Designing a minibinder for flavodoxin

The target is flavodoxin from Bacillota: MSKTAIVYWSGTGNTEALANKIYESAKSLGKDVQIFTAGEFSEDKVGEFDTVIYGCPSMGCEQLEDFEFEPMFERCKPKLKDKSIALFGSYGWGGGEWMRQWEDDCRNIGANLIFESIICNDAPDDEALSKCEELAKTL

The starting design is a 63-residue minibinder: KEEAYNRLKEARLRLFIIEQALWKIKQAVEEGSEVWNRAQRLVEIVEAKKEELKEMMKEVLAQ

The predicted pose of the binder on its target:
Amino acid sequence: MSKTAIVYWSGTGNTEALANKIYESAKSLGKDVQIFTAGEFSEDKVGEFDTVIYGCPSMGCEQLEDFEFEPMFERCKPKLKDKSIALFGSYGWGGGEWMRQWEDDCRNIGANLIFESIICNDAPDDEALSKCEELAKTL
Amino acid sequence: KEEAYNRLKEARLRLFIIEQALWKIKQAVEEGSEVWNRAQRLVEIVEAKKEELKEMMKEVLAQ
Repeated sequence: MSKTAIVYWSGTGNTEALANKIYESAKSLGKDVQIFTAGEFSEDKVGEFDTVIYGCPSMGCEQLEDFEFEPMFERCKPKLKDKSIALFGSYGWGGGEWMRQWEDDCRNIGANLIFESIICNDAPDDEALSKCEELAKTL
Repeated sequence: KEEAYNRLKEARLRLFIIEQALWKIKQAVEEGSEVWNRAQRLVEIVEAKKEELKEMMKEVLAQ
């Protein structure tokens, strides 16, 4: 059975809502899924999972959260070549540039992005939640 | 130590919320206008304070 980790940071709850939707959808389908906050996950855990789904909102001037999430993600990077991953997050302003940049960074590492990145403006809308369900089906 | 860390983390979250509002204001007004420029200066102040709180969080963890 494929093993999946969902790893996220959330400030105001919007990215957490996406994480929980993916988690609950995957669990309802009988998938082997575990959910972690950024502080609970480390590069040592990357190899324990066939897929790692990372979530982080757009922060500041369209950057990843810089105290818990980004340092954790940077430590994971050396282990992400050929790794199946997906990305998600919310933004409060702008048009999703942080996610496009994050996707480019992941591609440059050689990670395997298995699904379109899931973004939403503030709280998840029906489209974003539907994409979370579709992502869960691929696991 | 855990209490201090949690209070600093909470303070940084509140600065994040303020900053998002400032970025939304900048999106809603003409770039270069007086309001845009004032909002930009406030963003810069908030970013500096977020960095200061980040350093304080690191100091608390190091104790």

All structures and binding outcomes here are computed predictions, and none has been measured.

In the first round, does changing the binder's Trp23 to Arg push predicted affinity up or down? Neither, it seems, so the starting design remains the incumbent, the best design so far. Trp23 sits on the first helix and rests against the target's Cys61 and Trp93, both in loops. Arginine keeps both contacts and adds a hydrogen bond to the backbone of the target's Gly60. Its long stem and flat tip can plausibly stand in for an aromatic ring.

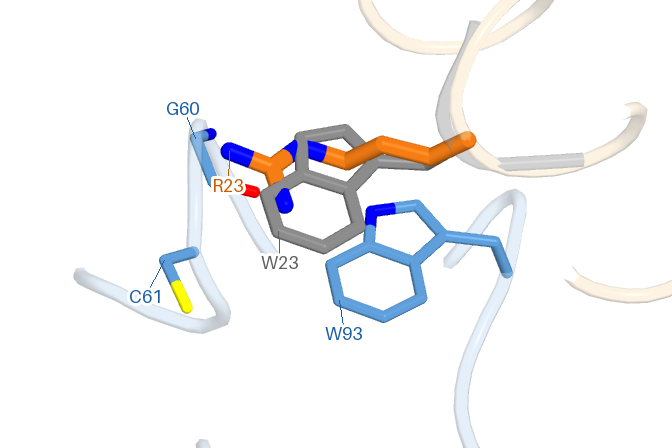
Trp23 to Arg beside the target's Gly60, Cys61 and Trp93, with the old side chain in gray, the new one in orange and target residues in blue. In every panel, a dashed line is a polar contact in that particular model; the text follows the consensus of the predictions, so the two can differ.

Is the binder expected to hold on less well with Trp23 changed to Val? Yes, its predicted binding is much weaker, and the incumbent stays. The prediction no longer settles on a reliable arrangement of the two proteins, so there are no new contacts to inspect. Valine is short and branched, and it probably cannot reach the target's Cys61 and Trp93 as tryptophan and arginine do.

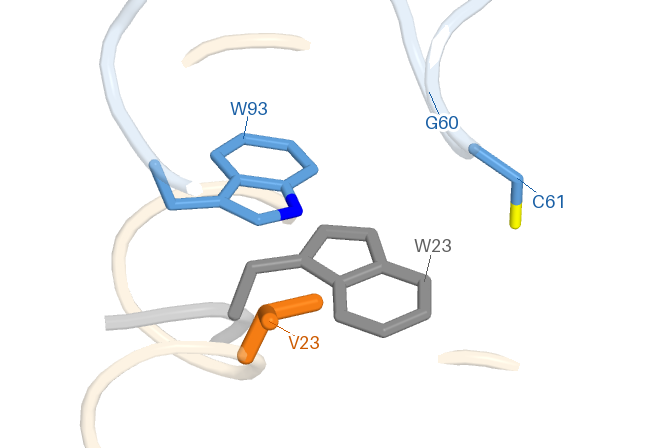
Trp23 to Val, shown with the target's Gly60, Cys61 and Trp93.

Should a binder with Gln27 to Asp and Lys58 to Phe be considered a downgrade? No, it is predicted to be essentially a lateral move, and neither replacement is kept. On the first helix, Gln27 hydrogen-bonds to the backbone of the target's Gly94, whereas Asp27 lies against the target's Trp93 and hydrogen-bonds to it. On the second helix, Phe58 settles against the target's Phe67, which lysine only grazed. Meanwhile the binder's Lys24 loses its contact with the target's Gly92 and its salt bridge to Asp122. These gains and losses may cancel.

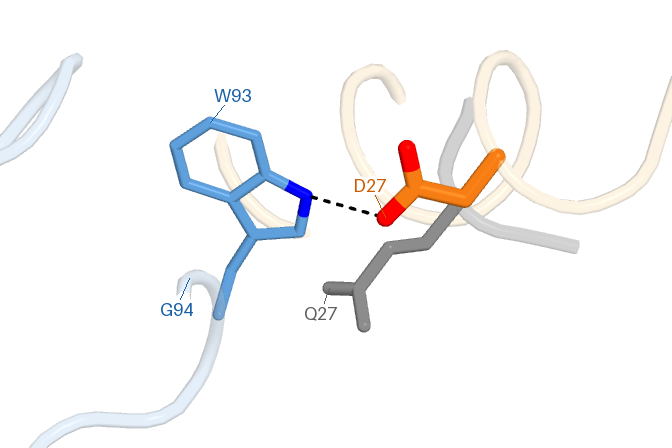
Gln27 to Asp near the target's Trp93 and Gly94.

Does the binder lose or gain predicted affinity with Gln27 to Met? There is no real gain or loss, and the incumbent holds. Methionine gives up the hydrogen bond to the target's Gly94 backbone and leans on Trp93 instead. A flexible, nonpolar side chain is a reasonable partner for that ring, and the exchange appears to be about even.

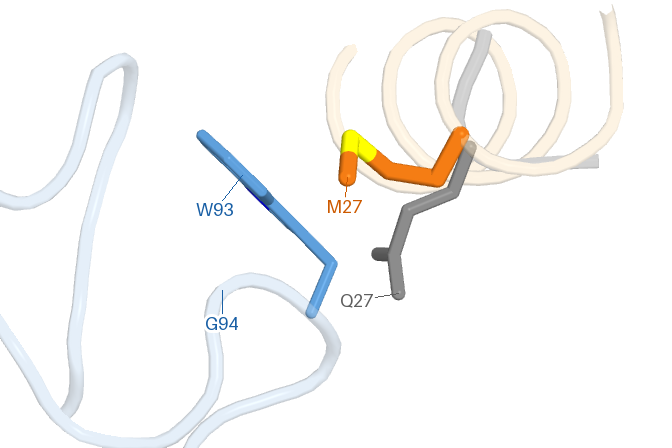
Gln27 to Met alongside the target's Trp93 and Gly94.

After Lys24 to Glu on the binder's first helix, does predicted binding go down? Yes, it goes down, and the replacement is dropped. Lys24 touches the target's Gly92 and forms a salt bridge with Asp122, but with glutamate the complex has no dependable modelled geometry. The salt bridge also disappeared in the third round without an overall penalty, so its loss may not be the whole story. Placing a negative charge near Asp122 could add repulsion.

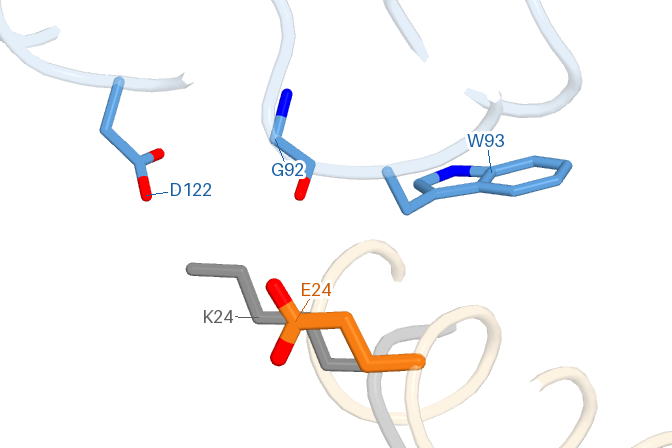
Lys24 to Glu with the target's Gly92, Trp93 and Asp122.

Where does a binder with Lys9 to Arg land relative to the incumbent? It is predicted to be on par, so lysine stays. Lys9, near the start of the first helix, makes a salt bridge with Glu68 on a helix of the target, and arginine makes the same bridge. Either long, positively charged side chain seems to serve here.

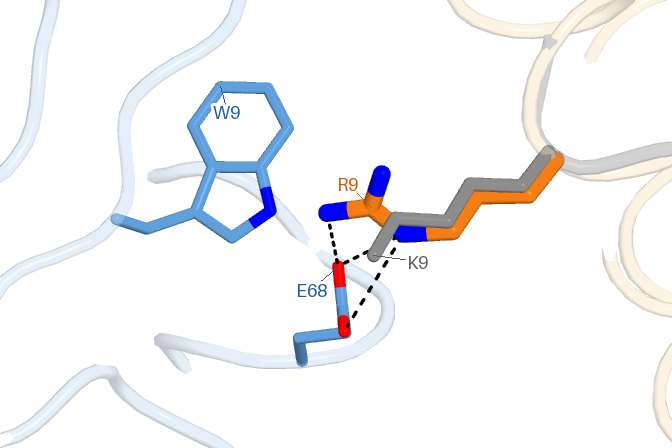
Lys9 to Arg next to the target's Trp9 and Glu68.

Do Gln20 to Asp and Trp23 to Arg, made together, push the binder's predicted affinity up or down? Up, and this variant becomes the incumbent. Gln20, on the first helix, only brushes the target's Ser58, Tyr91 and Gly92. The shorter aspartate nestles against Gly92, although it brings its charge near the like-charged Asp122. Arg23 keeps tryptophan's contacts with the target's Cys61 and Trp93, and the binder's Phe16 now also reaches the target's Gly60.

Arg23 alone made little difference, which points to Asp20, either by itself or in partnership with the arginine. Glycine leaves the target's backbone exposed, and a compact side chain may fit it more snugly.

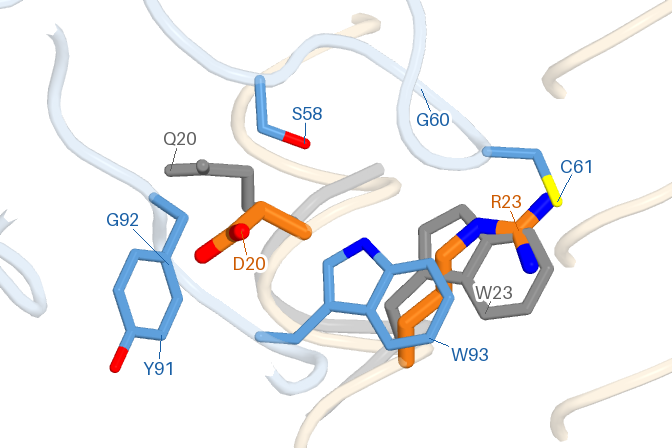
Gln20 to Asp and Trp23 to Arg among the target's Ser58, Gly60, Cys61, Tyr91, Gly92 and Trp93.

Is a binder with Tyr5 to Leu and Asp20 to Glu predicted to bind less well? No, its predicted binding is comparable, and the incumbent is unchanged. Tyr5, early in the first helix, rests on the target's Phe67, while leucine finds no lasting partner. Glu20 keeps the contact with the target's Gly92 and adds a hydrogen bond to its backbone, still with Asp122 nearby. Both changes may be minor, or one may offset the other. In this combination, at least, position 20 accepts the longer acid.

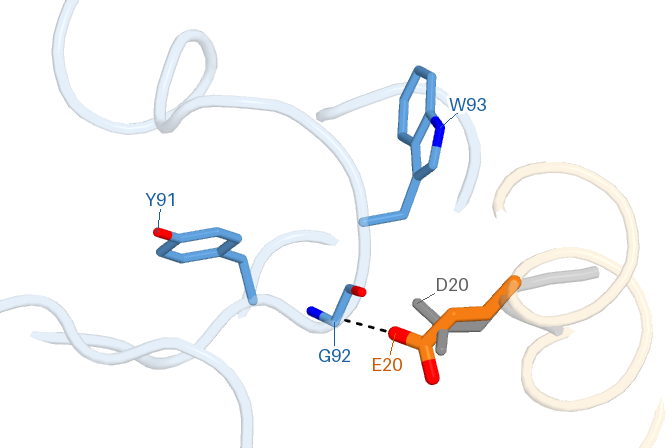
Asp20 to Glu by the target's Tyr91, Gly92 and Trp93.

Is it a downgrade to change the binder's Asp20 to Gln and Gln27 to Met? Yes, a downgrade is predicted, and both are discarded. Gln20 hydrogen-bonds to the target's Trp93 but no longer sits against Gly92. Met27 keeps the contact that Gln27 now has with Trp93, while losing the hydrogen bond to the Gly94 backbone. The binder's Arg23 picks up a hydrogen bond to the target's Gly60 backbone, and Phe16 loses touch with that glycine.

Met27 was harmless in the starting design, so suspicion falls on position 20, though this round does not isolate it. Glutamine and glutamate are similar in size, which suggests that the acidic group matters more than length.

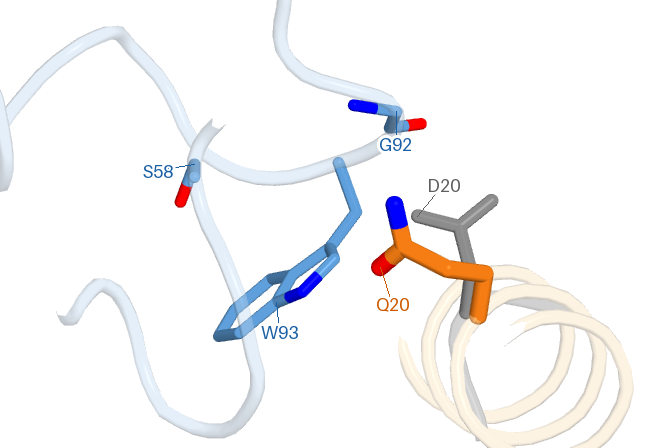
Asp20 to Gln, drawn with the target's Ser58, Gly92 and Trp93.

With Phe16 to Tyr and Glu19 to Asp, does the binder lose or gain predicted affinity? It is predicted to lose affinity, so the incumbent stands. Both residues lie on the first helix, facing the target loop that holds Met59 and Gly60. Phe16 touches both of those residues, but tyrosine touches only Met59. Glu19 lies against Gly60, which the shorter aspartate hardly reaches. The binder's Arg23 gains a hydrogen bond to the Gly60 backbone, apparently too little to compensate. Looser packing around that glycine is a likely cause, but the blame cannot be assigned to one replacement.

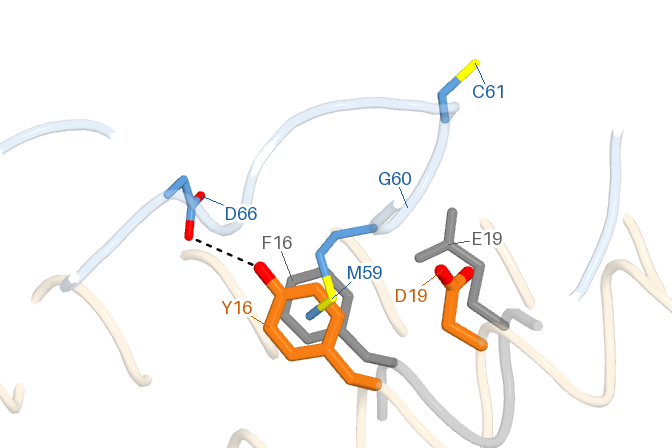
Phe16 to Tyr and Glu19 to Asp facing the target's Met59, Gly60, Cys61 and Asp66.

Does predicted binding fall when the binder takes Arg23 to Ala and Glu51 to Lys? Yes, it falls sharply, and neither is carried forward. Glu51, on the second helix, sits near the target's Asp66, so lysine might seem a way to turn repulsion into attraction. Alanine, however, removes nearly all of the side chain that lay against the target's Cys61 and Trp93. No trustworthy model of the complex emerges. The result resembles that of valine at position 23 and suggests the same shortfall in reach, though Lys51 may contribute.

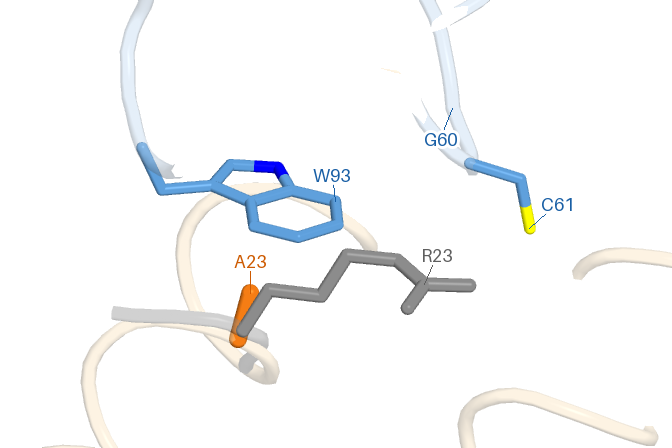
Arg23 to Ala opposite the target's Gly60, Cys61 and Trp93.

Where does the binder land with Lys58 to Phe alone? Its predicted binding is level with the incumbent's, and lysine stays. As before, phenylalanine turns a glancing contact with the target's Phe67 into a proper one. The binder's Tyr5, Lys54, Met57 and Leu61 already surround that ring, so perhaps another neighbor has little to add.

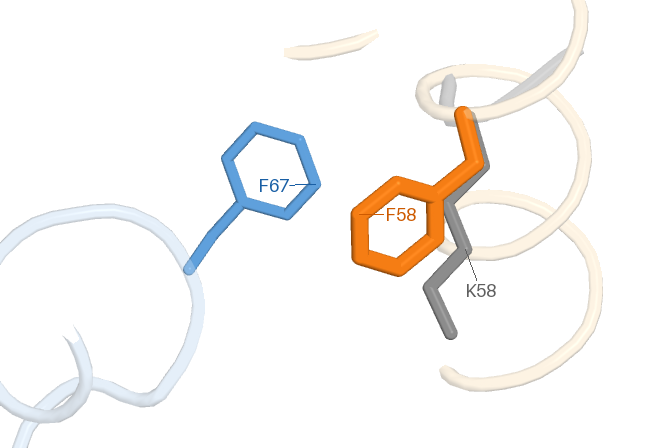
Lys58 to Phe beside the target's Phe67.

Which way do Lys9 to Asn and Lys24 to Leu push the binder's predicted affinity? Down, and by a lot, so the incumbent remains. Asn9 scarcely reaches the target's Glu68, and that salt bridge is gone. Leu24 rests on the target's Trp93, giving up lysine's contact with Gly92 and its bridge to Asp122.

Other contacts shift too. The binder's Tyr5 hydrogen-bonds to the target's Glu68, Arg12 gains a salt bridge to Glu65, and Leu13 meets Trp9. The binder's Asp20 moves away from the target's Gly92 and Asp122, and Gln27 no longer lies against Trp93. Removing two positive charges that face acidic residues may unsettle the whole helix, but their separate effects are unknown.

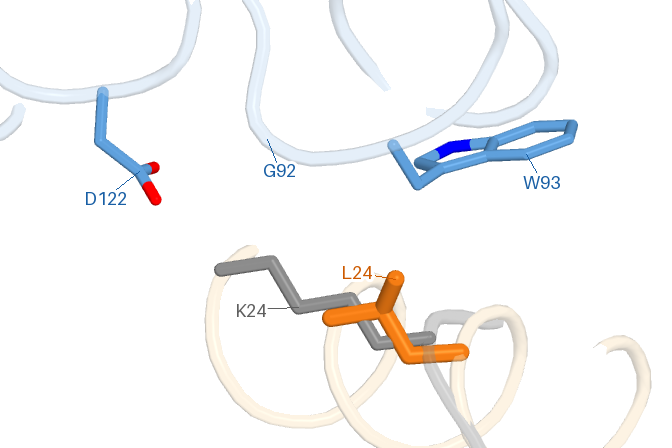
Lys24 to Leu near the target's Gly92, Trp93 and Asp122.

Is poorer binding expected with the binder's Leu13 changed to Gln and Arg23 to Lys? Yes, far poorer binding is expected, and both are set aside. In the incumbent, Leu13 on the first helix covers the target's Gly11, and Arg23 lies against Cys61 and Trp93. The variant yields no convincing bound structure, so any explanation is tentative. Glutamine puts a polar group where a nonpolar one sat. Lysine keeps arginine's charge but lacks the broad, flat end that arginine shares with tryptophan. Either change could be responsible.

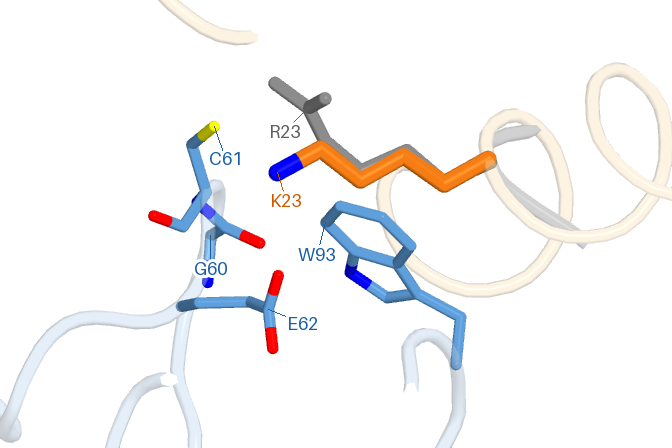
Arg23 to Lys, with the variant laid onto the incumbent's pose beside the target's Gly60, Cys61, Glu62 and Trp93.

Should Gln27 to Asp, on its own in the binder, count as a downgrade? No, it is a predicted upgrade and becomes the new incumbent. Aspartate trades glutamine's packing against the target's Trp93 and its bond to the Gly94 backbone for a hydrogen bond to Trp93. The binder's Asp20 and Lys24 now both press against that tryptophan. Asp20 is no longer close to the target's Asp122, and Lys24 loses its salt bridge to the same residue.

The gain may come from this closer gathering around Trp93 and from separating two negative charges. Asp27 brought no net benefit when paired with Phe58 in the starting design, so its value may depend on having Asp20 and Arg23 nearby.

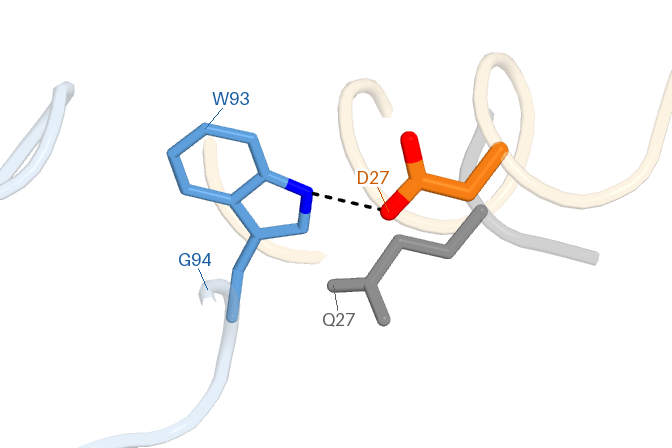
Gln27 to Asp, shown against the target's Trp93 and Gly94.

Does the binder gain or lose predicted affinity with Phe16 to Tyr and Lys54 to Phe? Neither, and the incumbent keeps its place. This time Tyr16 retains the contacts with the target's Met59 and Gly60, and adds a hydrogen bond to Asp66. On the second helix, Phe54 touches the target's Asp66 and Phe67 as lysine did, but cannot form the salt bridge to Asp66. One polar interaction may be replacing another. Tyrosine can evidently fit at position 16, so the earlier loss may owe more to Asp19 or to the different background.

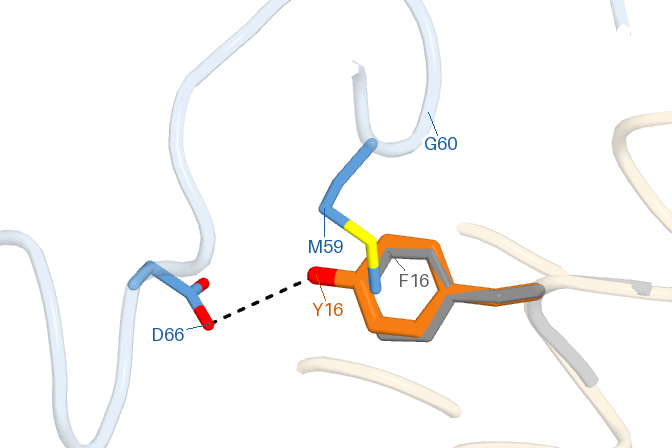
Phe16 to Tyr with the target's Met59, Gly60 and Asp66.

The best design overall carries Gln20 to Asp, Trp23 to Arg and Gln27 to Asp. It is predicted to bind far better than the starting design, and its interface is modelled with confidence.

Its sequence is: KEEAYNRLKEARLRLFIIEDALRKIKDAVEEGSEVWNRAQRLVEIVEAKKEELKEMMKEVLAQ

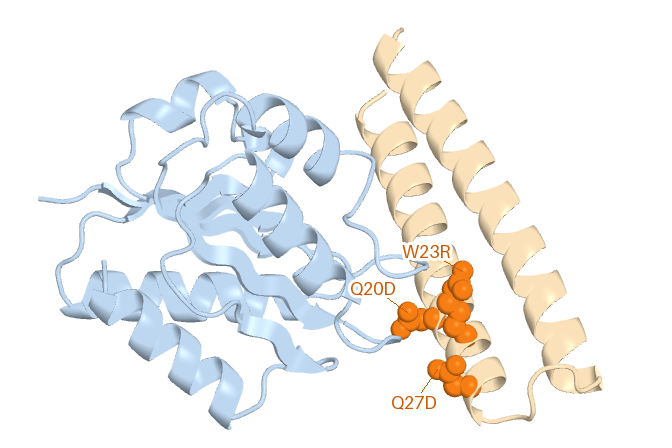
The whole final complex, with the target in pale blue, the binder in pale orange and the side chains that differ from the start as orange spheres.

For this target, the predictions favor a binder whose first helix gathers around the target's Trp93. Binder position 23 appears to need a large side chain with a flat end, Arg or Trp, to span the target's Cys61 and Trp93. Position 20 favors an acid, and in the final model Asp20 touches the target's Gly92 and Trp93 and hydrogen-bonds to the Trp93 backbone. In that setting, Asp27 does better than glutamine. Lysine is the safest choice at position 24, even without its salt bridge.

Further along the interface, the favored designs keep an aromatic ring at binder position 16 against the target's Met59 and Gly60, with Glu19 also reaching Gly60. They keep Lys or Arg at position 9 for the target's Glu68, and Leu13 over Gly11. The binder's Ile17 on the target's Thr12, Arg12 paired with Asp66, and Met57 and Leu61 on Phe67 also belong to the modelled interface, though none of them was varied. Extra aromatic bulk beside Phe67 brings no predicted gain.

The clearest things to avoid are valine at binder position 23 and glutamate at position 24. The predictions also caution against Ala or Lys at 23, removing the positive charges at 9 and 24, making 13 polar and shortening 19, although each of those was seen only alongside another replacement.